The target is an LptE family protein from an Acidobacteriota bacterium.

Target sequence: MTFRLTLASLVFLSGCGYALVGHSNFLNPSIRTIQVPAFVNRTTRVELEQRVTQSVADEFVSRGRLKLVSAPNDADVILKGSIDSFGIFPVAFNAQGRATQYQISITANIELLDHRNEDKVLWKNDQYRFTENYQVNLDSTDAFDQETRAIQDIAVRFAETLVTNLLEGF

Starting antibody Fv, numbered sequentially along each chain: VH: QVQLVQSGAEVKKPGASVKVSCKGSGYVFKLFIIHWVRQAPGQRLEWIGEITRNEEKNRYNQKFKGRVTLTVDISASTAYMELSSLRSEDTAVYYCARENLFIQGLVIWGQGTLVTVSS VL: DVVMTQSPLSLPVTPGEPASISCRSSQSLLHSYGYNFLNWYLQKPGQSPQLLIYGAFVLFSGVPDRFSGSGSGTDFTLKISRVEAEDVGVYYCMQKLQTPHTFGQGTKVEIK

A model of the two together, with the target as the first chain:
Amino acid sequence: MTFRLTLASLVFLSGCGYALVGHSNFLNPSIRTIQVPAFVNRTTRVELEQRVTQSVADEFVSRGRLKLVSAPNDADVILKGSIDSFGIFPVAFNAQGRATQYQISITANIELLDHRNEDKVLWKNDQYRFTENYQVNLDSTDAFDQETRAIQDIAVRFAETLVTNLLEGF
Amino acid sequence: QVQLVQSGAEVKKPGASVKVSCKGSGYVFKLFIIHWVRQAPGQRLEWIGEITRNEEKNRYNQKFKGRVTLTVDISASTAYMELSSLRSEDTAVYYCARENLFIQGLVIWGQGTLVTVSS
Amino acid sequence: DVVMTQSPLSLPVTPGEPASISCRSSQSLLHSYGYNFLNWYLQKPGQSPQLLIYGAFVLFSGVPDRFSGSGSGTDFTLKISRVEAEDVGVYYCMQKLQTPHTFGQGTKVEIK
Repeated sequence: MTFRLTLASLVFLSGCGYALVGHSNFLNPSIRTIQVPAFVNRTTRVELEQRVTQSVADEFVSRGRLKLVSAPNDADVILKGSIDSFGIFPVAFNAQGRATQYQISITANIELLDHRNEDKVLWKNDQYRFTENYQVNLDSTDAFDQETRAIQDIAVRFAETLVTNLLEGF
Repeated sequence: QVQLVQSGAEVKKPGASVKVSCKGSGYVFKLFIIHWVRQAPGQRLEWIGEITRNEEKNRYNQKFKGRVTLTVDISASTAYMELSSLRSEDTAVYYCARENLFIQGLVIWGQGTLVTVSS
Repeated sequence: DVVMTQSPLSLPVTPGEPASISCRSSQSLLHSYGYNFLNWYLQKPGQSPQLLIYGAFVLFSGVPDRFSGSGSGTDFTLKISRVEAEDVGVYYCMQKLQTPHTFGQGTKVEIK
């Protein structure tokens, strides 16, 4: 039985050899600069927009494919975003029925605009979803200090995933 | 010790206003959502509204329609509830309570403030 | 508004015996994420409310494990496996799915 699963996996991998990059105009070589304005925060979670905006900007700088600029007139493209929902829900529990792991869920509206061409939409996802599991120990008096760290960690992970999807099509 | 400390009891006449304060530590006021809840004598708990650092995102129980205002002074780590046009049925204990990000429940409660409205 | 209905409203108990409190909502509290926006609070005599359970069944830190919550959607139950003297007070369910957040009538638990 296990031998046949191995053969099926190899055949499946052969079928996945198609490249997605060959005909994409999303990364047109003439697009060199990007501006990331502050994300709109439609949630009640303060500072979320500040941390997400900064993390997305930092991720573009880290990747180096597009140069981050602060002025719209210097930008080839503009990345507009809004954070439409933010949820944290327990998903793992200890023997006493207390939570040990949380699922974080963010929904966002993301648009990439060609600023050179009257802000024509190059890419849009109005239900962009980010979901990650986050391990937290809440049995101490510093539980509220952990909130700030968690928001920052979530913003970094959101930015890594979003920028990957924008630049690499995954 | 994390706590919320409310202002003292108040006696008001109908038509007046009351402003109840809710003071906590500075870190209780990071990423906060502060709820206001009241309890009339012998009645169930009743949610009044909630406030964050961004006051334009306040949410109110429509029952209080234009009579309640929630504000915050971040530098003083103090939230306020102001209830105007007081009526005798507004006689209640008023609580503030802080929501926790992970728990999504009212974890830290003030001691309550009795507001009595009588002619 | 979501109407929350508790049963019973008065619950005299003998110490060491189990207790069970029902809460029903006028609409489902189950969010698309699979989370029920249902909390349980205890208000001891002369005290502010205190959180016992969130998400219908998740035990808050410091709450004894003789407390448990169950249910989903519109029907929820709080159980105390062995009632102790310090468990007396009024128990409230609360929905946080939508504003205005609403409470049940309360269930007064007392030693008979």

Every structure described here, and every gain, loss or lack of change in binding, is computed rather than measured.

## Candidate 1: VH K57→T

In the starting design, VH K57 reaches from CDR-H2 to hydrogen-bond with the backbone of target N41 and T43. Swapping it for threonine is predicted to weaken binding. The new residue cannot be placed reliably, but threonine is probably too short to span the distance that lysine covers. The starting sequence remains the working design.

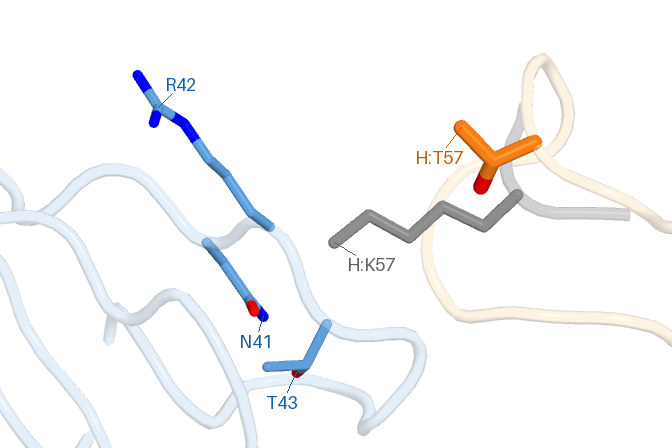
VH K57→T beside target N41, R42 and T43, with the old side chain in gray, the new one in orange and target residues in blue. In every panel, a dashed line is a polar contact in that particular model; the description keeps to bonds found in a majority of the models.

## Candidate 2: VH E99→Y / VL F60→Q

VH E99 in CDR-H3 forms a salt bridge with target R45, while VL F60 in CDR-L2 hydrogen-bonds through its backbone to target R98. Together, these swaps are predicted to weaken binding sharply, and both are dropped. Neither new side chain has a dependable modelled position. Losing a charge or changing the bulk within either loop could be responsible, but the effects cannot be separated.

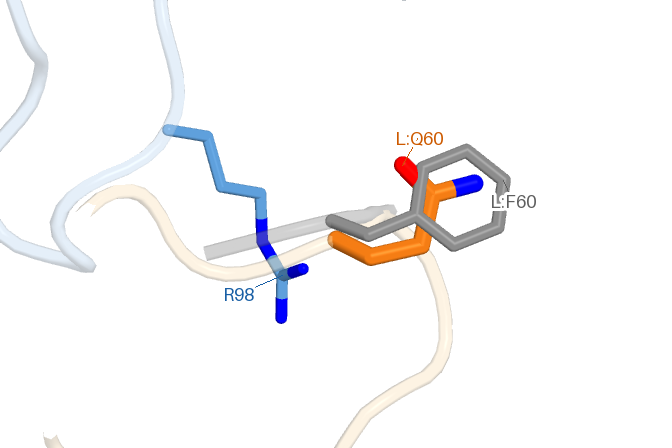
VL F60→Q next to target R98.

## Candidate 3: VH N100→H

VH N100, in CDR-H3, rests against target F144 and hydrogen-bonds to target E147. Histidine here is predicted to strengthen binding, and it enters the working design.

The ring lies against target L138, F144 and E147, suggesting that broader packing makes up for the lost hydrogen bond. Changes elsewhere may contribute: VH V2 meets target F144, and VH K30 gains a salt bridge to target E47, while VH E99 loses its bridge to target R45.

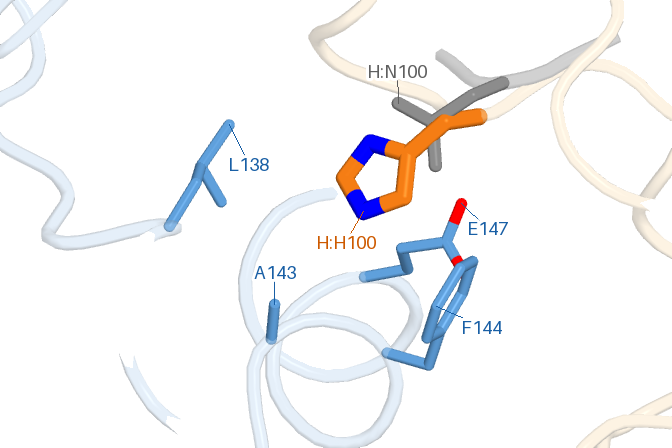
VH N100→H among target L138, A143, F144 and E147.

## Candidate 4: VH K57→S / VH R98→H

Both swaps replace a long, positively charged side chain. VH K57 hydrogen-bonds to the backbone of target N41, and VH R98 in CDR-H3 forms a salt bridge with target E147. The pair is predicted to weaken binding greatly and is not kept. The resulting geometry is uncertain, though serine lacks lysine's reach and the shorter, mostly neutral histidine is an unlikely substitute for arginine.

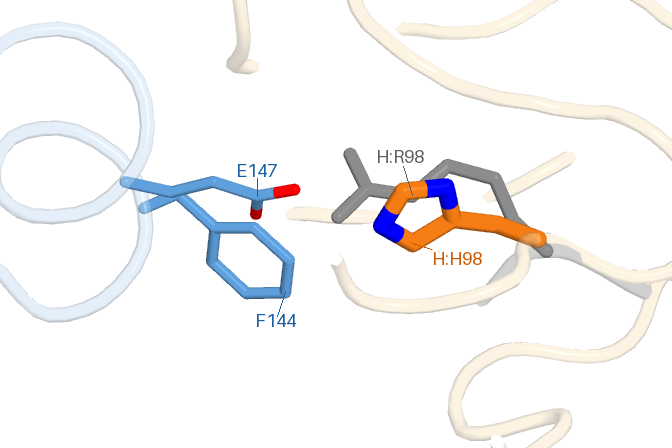
VH R98→H with target F144 and E147.

## Candidate 5: VH L101→V / VH V107→L

In CDR-H3, VH L101 nestles among target F86, I88, E147 and I151, with its backbone hydrogen-bonded to E147. VH V107 touches target F144. Exchanging the two side chains is predicted to weaken binding substantially, so the working design stands.

VH V101 keeps the backbone bond and the contacts with target E147 and I151, but no longer reaches F86 or I88. VH L107 still meets target F144, and VL F60 loses its backbone bond to target R98. Reduced hydrophobic packing at VH 101 is a plausible cause, although that swap is not tested alone.

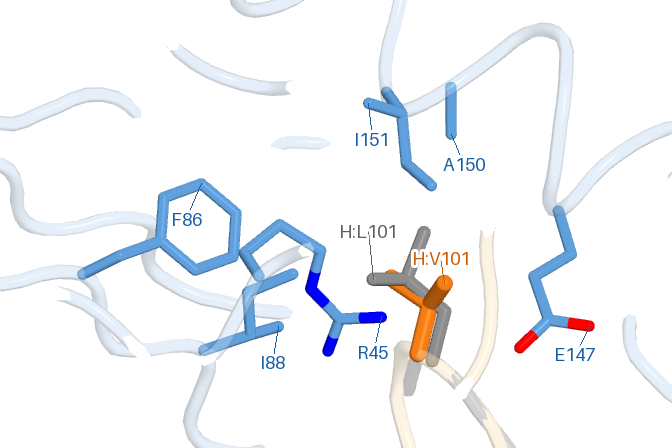
VH L101→V surrounded by target R45, F86, I88, E147, A150 and I151.

## Candidate 6: VH I33→Y / VL Y33→N

VH I33 in CDR-H1 only grazes target T44. VL Y33 in CDR-L1 lies against target F89 and hydrogen-bonds to target S105. This combination is predicted to strengthen binding, and both swaps are carried forward.

The new VH tyrosine covers target T44 and V46, whereas the VL asparagine keeps only a faint contact with target F89. VH L101 also loses touch with target F86. The larger ring's fit against the T44 loop may outweigh these losses, but the gain can be credited only to the pair.

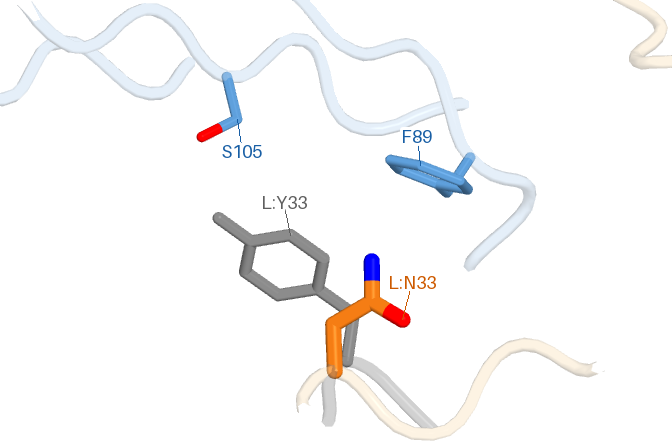
VL Y33→N near target F89 and S105.

## Candidate 7: VH R98→L

Here an uncharged leucine replaces the CDR-H3 arginine that pairs with target E147. This single swap is predicted to weaken binding severely, and arginine stays.

VH L98 makes no consistent contact with the target. Other contacts shift, with VH Y33 picking up target R45 and VH L31 losing its hold on target R45 and E47. The likeliest explanation is that a hydrocarbon side chain cannot give target E147 a positive partner.

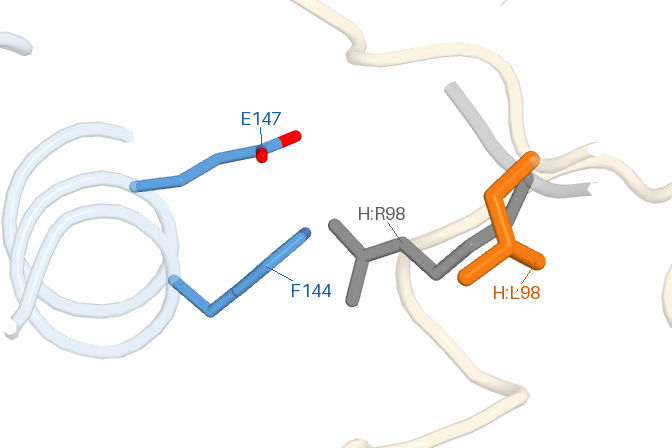
VH R98→L alongside target F144 and E147.

## Candidate 8: VL L59→Q

VL L59 in CDR-L2 leans on target R98 and shares a backbone-to-backbone hydrogen bond with target G97. Glutamine is predicted to weaken binding and is set aside.

It forms a hydrogen bond to target R98, but both original interactions disappear. Leucine may fit against the nonpolar stretch of the arginine side chain in a way that keeps the backbones aligned. A side-chain swap can cost a backbone bond, even though the atoms that made it are still there.

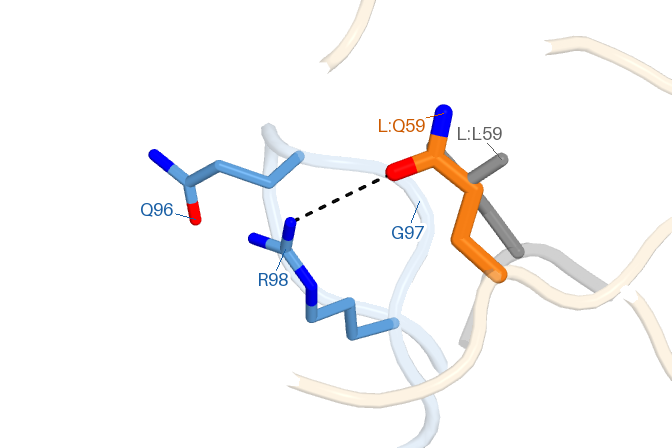
VL L59→Q beside target Q96, G97 and R98.

## Candidate 9: VH F102→V / VL F37→L

VH F102 in CDR-H3 sits among target I88, Y102, Y134, V136 and A150, while VL F37 in CDR-L1 contacts target F89. Replacing both rings is predicted to weaken binding by a wide margin, and neither swap is kept. The modelled arrangement is too uncertain to assign new contacts. Smaller aliphatic groups would probably cover these largely hydrophobic surfaces less fully, but each swap's share of the loss is unknown.

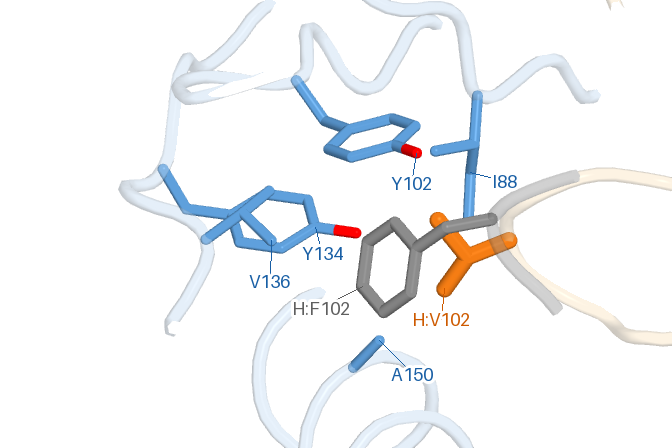
VH F102→V among target I88, Y102, Y134, V136 and A150.

## Candidate 10: VH R53→K

VH R53 in CDR-H2 touches target V46 and E47 and forms a salt bridge with the latter. Lysine is predicted to leave binding about the same. It preserves both the packing and the bridge, suggesting that either long, positive side chain can serve here. The working design retains arginine.

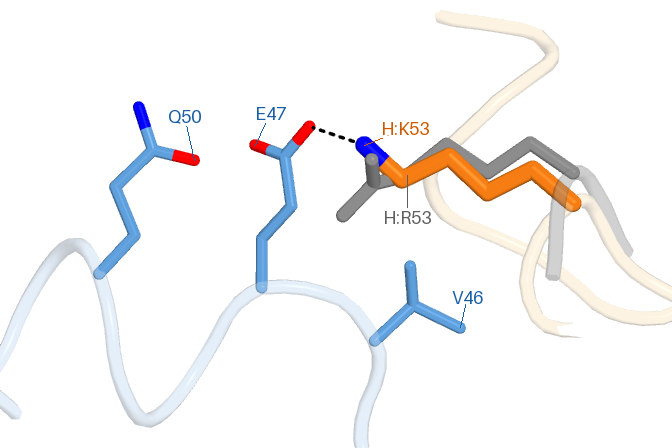
VH R53→K with target V46, E47 and Q50.

## Candidate 11: VH I103→T

VH I103 in CDR-H3 rests against target L138. The swap to the smaller, more polar threonine is predicted to strengthen binding and joins the working design.

Threonine itself has no lasting target contact, but VH H100 and F102 now meet target L138. Meanwhile, VH R53 loses contact with target V46, and VL F60 loses its backbone bond to target R98. Trimming this side chain may let its neighbours settle against L138, though the contacts do not fully explain the gain.

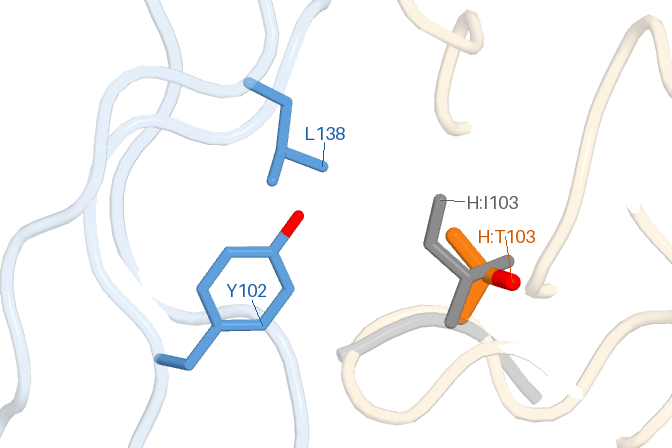
VH I103→T near target Y102 and L138.

## Candidate 12: VL S61→T

VL S61 in CDR-L2 touches target L138 and hydrogen-bonds both to that residue's backbone and to target D139. With threonine, predicted binding is essentially unchanged, so serine stays.

Threonine keeps the packing and the bond to target D139 but gives up the bond to the L138 backbone. Elsewhere, target D145 gains contacts with VH V2 and Y27 and a salt bridge with VH R98. These additions bring no clear net benefit.

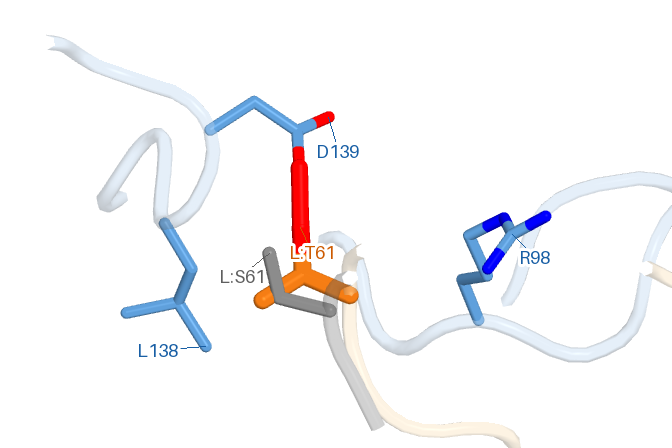
VL S61→T next to target R98, L138 and D139.

## Candidate 13: VH F32→L

The ring of VH F32, in CDR-H1, presses against E147 and I151 on a target helix. Leucine is predicted to weaken binding and is not adopted.

It leaves that helix and merely brushes target V46. VH L31 picks up target E147 but loses its backbone bond to target R45, and VH K30 no longer rests on target E47. The ring probably both covers the helix and supports the shape of CDR-H1.

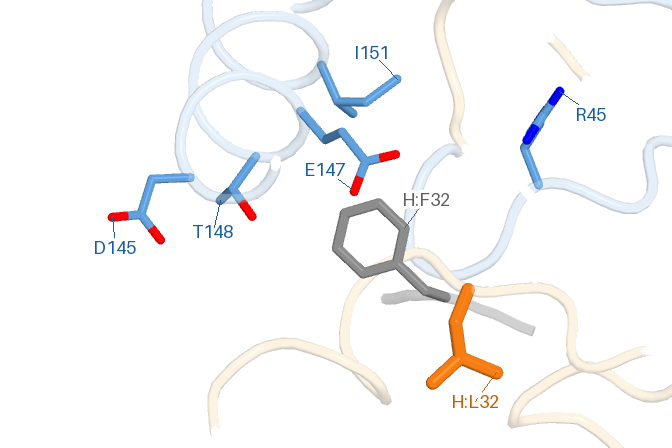
VH F32→L with target R45, D145, E147, T148 and I151.

## Candidate 14: VH Y33→T / VH F102→I

VH Y33 covers target T44 and V46 and hydrogen-bonds to the T44 backbone. VH F102 contacts target Y102, Y134, V136, L138, E147 and A150. The double swap is predicted to weaken binding markedly, and both aromatics stay.

VH T33 has no stable contact with the target. VH I102 meets target I88, Y102 and L138 but misses the rest of the ring's partners. Both replacements appear too small for their sites, and either could account for much of the loss.

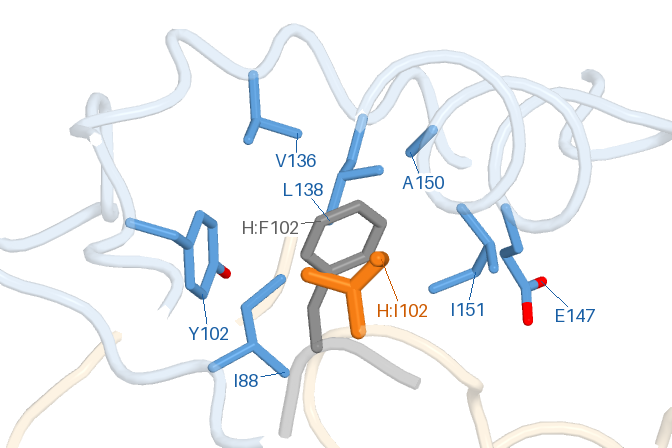
VH F102→I amid target I88, Y102, V136, L138, E147, A150 and I151.

## Candidate 15: VH F32→D / VH F102→L

These swaps replace the VH F32 ring on target E147 and I151, and the VH F102 ring in the patch around target Y134, V136 and A150. They are predicted to weaken binding heavily, leaving the working design as it is.

VH D32 instead touches target V46 and hydrogen-bonds to its backbone, while VH L102 contacts target I88, Y102 and Q146. VH L31 loses much of its grip, although VH R53 gains a salt bridge to target E49. Lost aromatic packing probably matters, and aspartate may be unwelcome near target E147, but this pair cannot distinguish the causes.

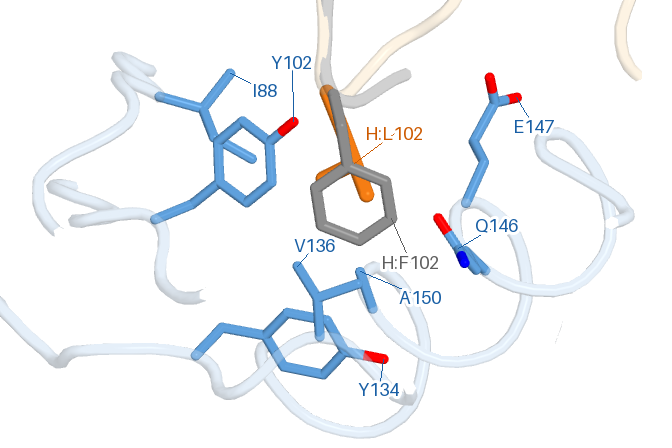
VH F102→L among target I88, Y102, Y134, V136, Q146, E147 and A150.

## Candidate 16: VH R98→H

VH R98, still paired with target E147, now becomes histidine without the accompanying swap of candidate 4. On its own, the change is predicted to weaken binding greatly, and it is discarded.

Histidine lies against target F144 and forms no bridge to E147. A restored salt bridge between VH E99 and target R45 does not compensate. As with leucine, VH L31 also loses its backbone bond to target R45. Both replacements point to a need for arginine's charge and reach.

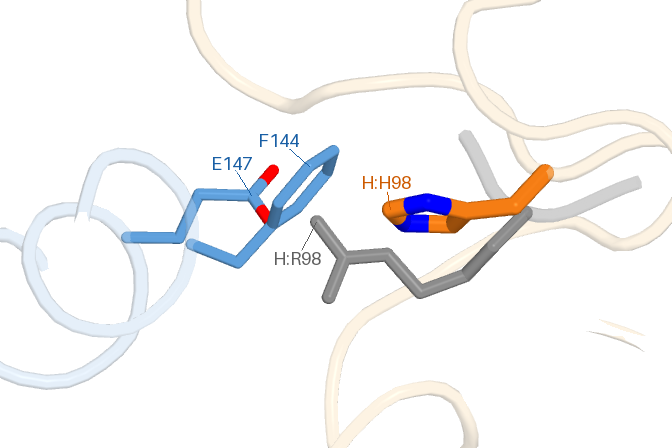
VH R98→H beside target F144 and E147.

## Candidate 17: VL S61→Y

A bulky tyrosine replaces the serine that hydrogen-bonds to target D139 and the backbone of target L138. Binding is predicted to hold roughly steady, and the working design keeps serine.

Tyrosine trades those bonds for contact with target A143. VH H100 and F102 both leave target L138, the former bonding to the backbone of target A143 and the latter touching target Q146. The gains and losses seem to balance.

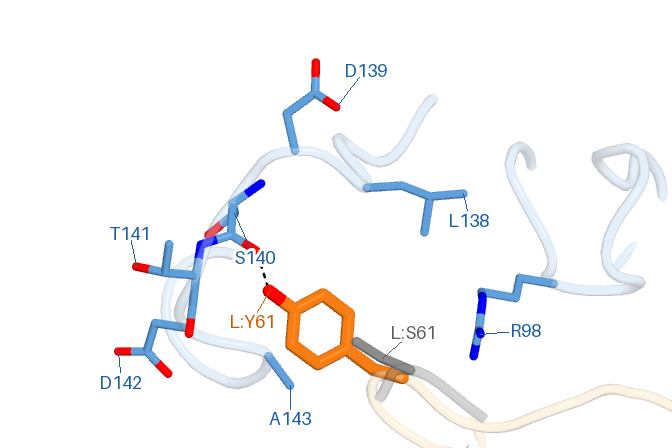
VL S61→Y with target R98 and the stretch from L138 to A143.

## The final design

The best design overall is candidate 11, which carries VH I33→Y / VH N100→H / VH I103→T / VL Y33→N. Relative to the start, these swaps are predicted to strengthen binding greatly, with moderate confidence in the modelled interface.

Final sequence: VH: QVQLVQSGAEVKKPGASVKVSCKGSGYVFKLFYIHWVRQAPGQRLEWIGEITRNEEKNRYNQKFKGRVTLTVDISASTAYMELSSLRSEDTAVYYCAREHLFTQGLVIWGQGTLVTVSS VL: DVVMTQSPLSLPVTPGEPASISCRSSQSLLHSNGYNFLNWYLQKPGQSPQLLIYGAFVLFSGVPDRFSGSGSGTDFTLKISRVEAEDVGVYYCMQKLQTPHTFGQGTKVEIK

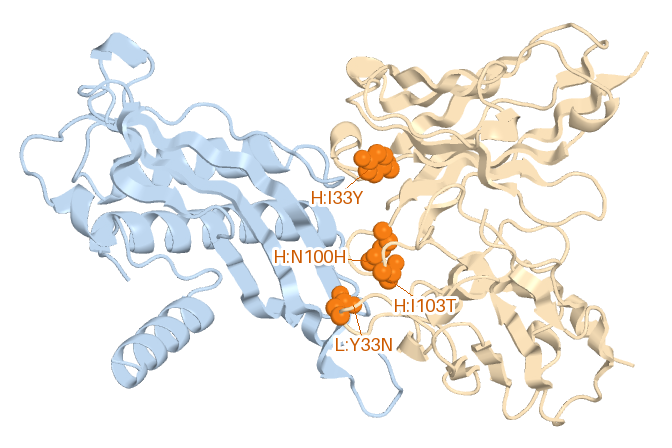
The final complex, with the target in pale blue, the binder in pale orange and side chains that differ from the start as orange spheres.

## What this target wants

The predictions favor a binder that surrounds target E147 and covers the hydrophobic surface beside it. Single swaps support arginine at VH 98 for the salt bridge, phenylalanine at VH 32 against the helix, histidine at VH 100 and threonine over isoleucine at VH 103. Leucine at VH 101, phenylalanine at VH 102 and tyrosine at VH 33 also look favorable, although that evidence comes from paired swaps.

Around this core, the predictions favor lysine at VH 57 to reach the backbone of target N41, arginine or lysine at VH 53 for target E47, and leucine at VL 59 against target G97 and R98. VL 61 is more forgiving, accepting serine, threonine or tyrosine.

The changes to avoid, by the same predictions, are removing the charge at VH 98, shortening VH 57, shrinking the central aromatic and leucine side chains, and trading the packing at VL 59 for a polar contact.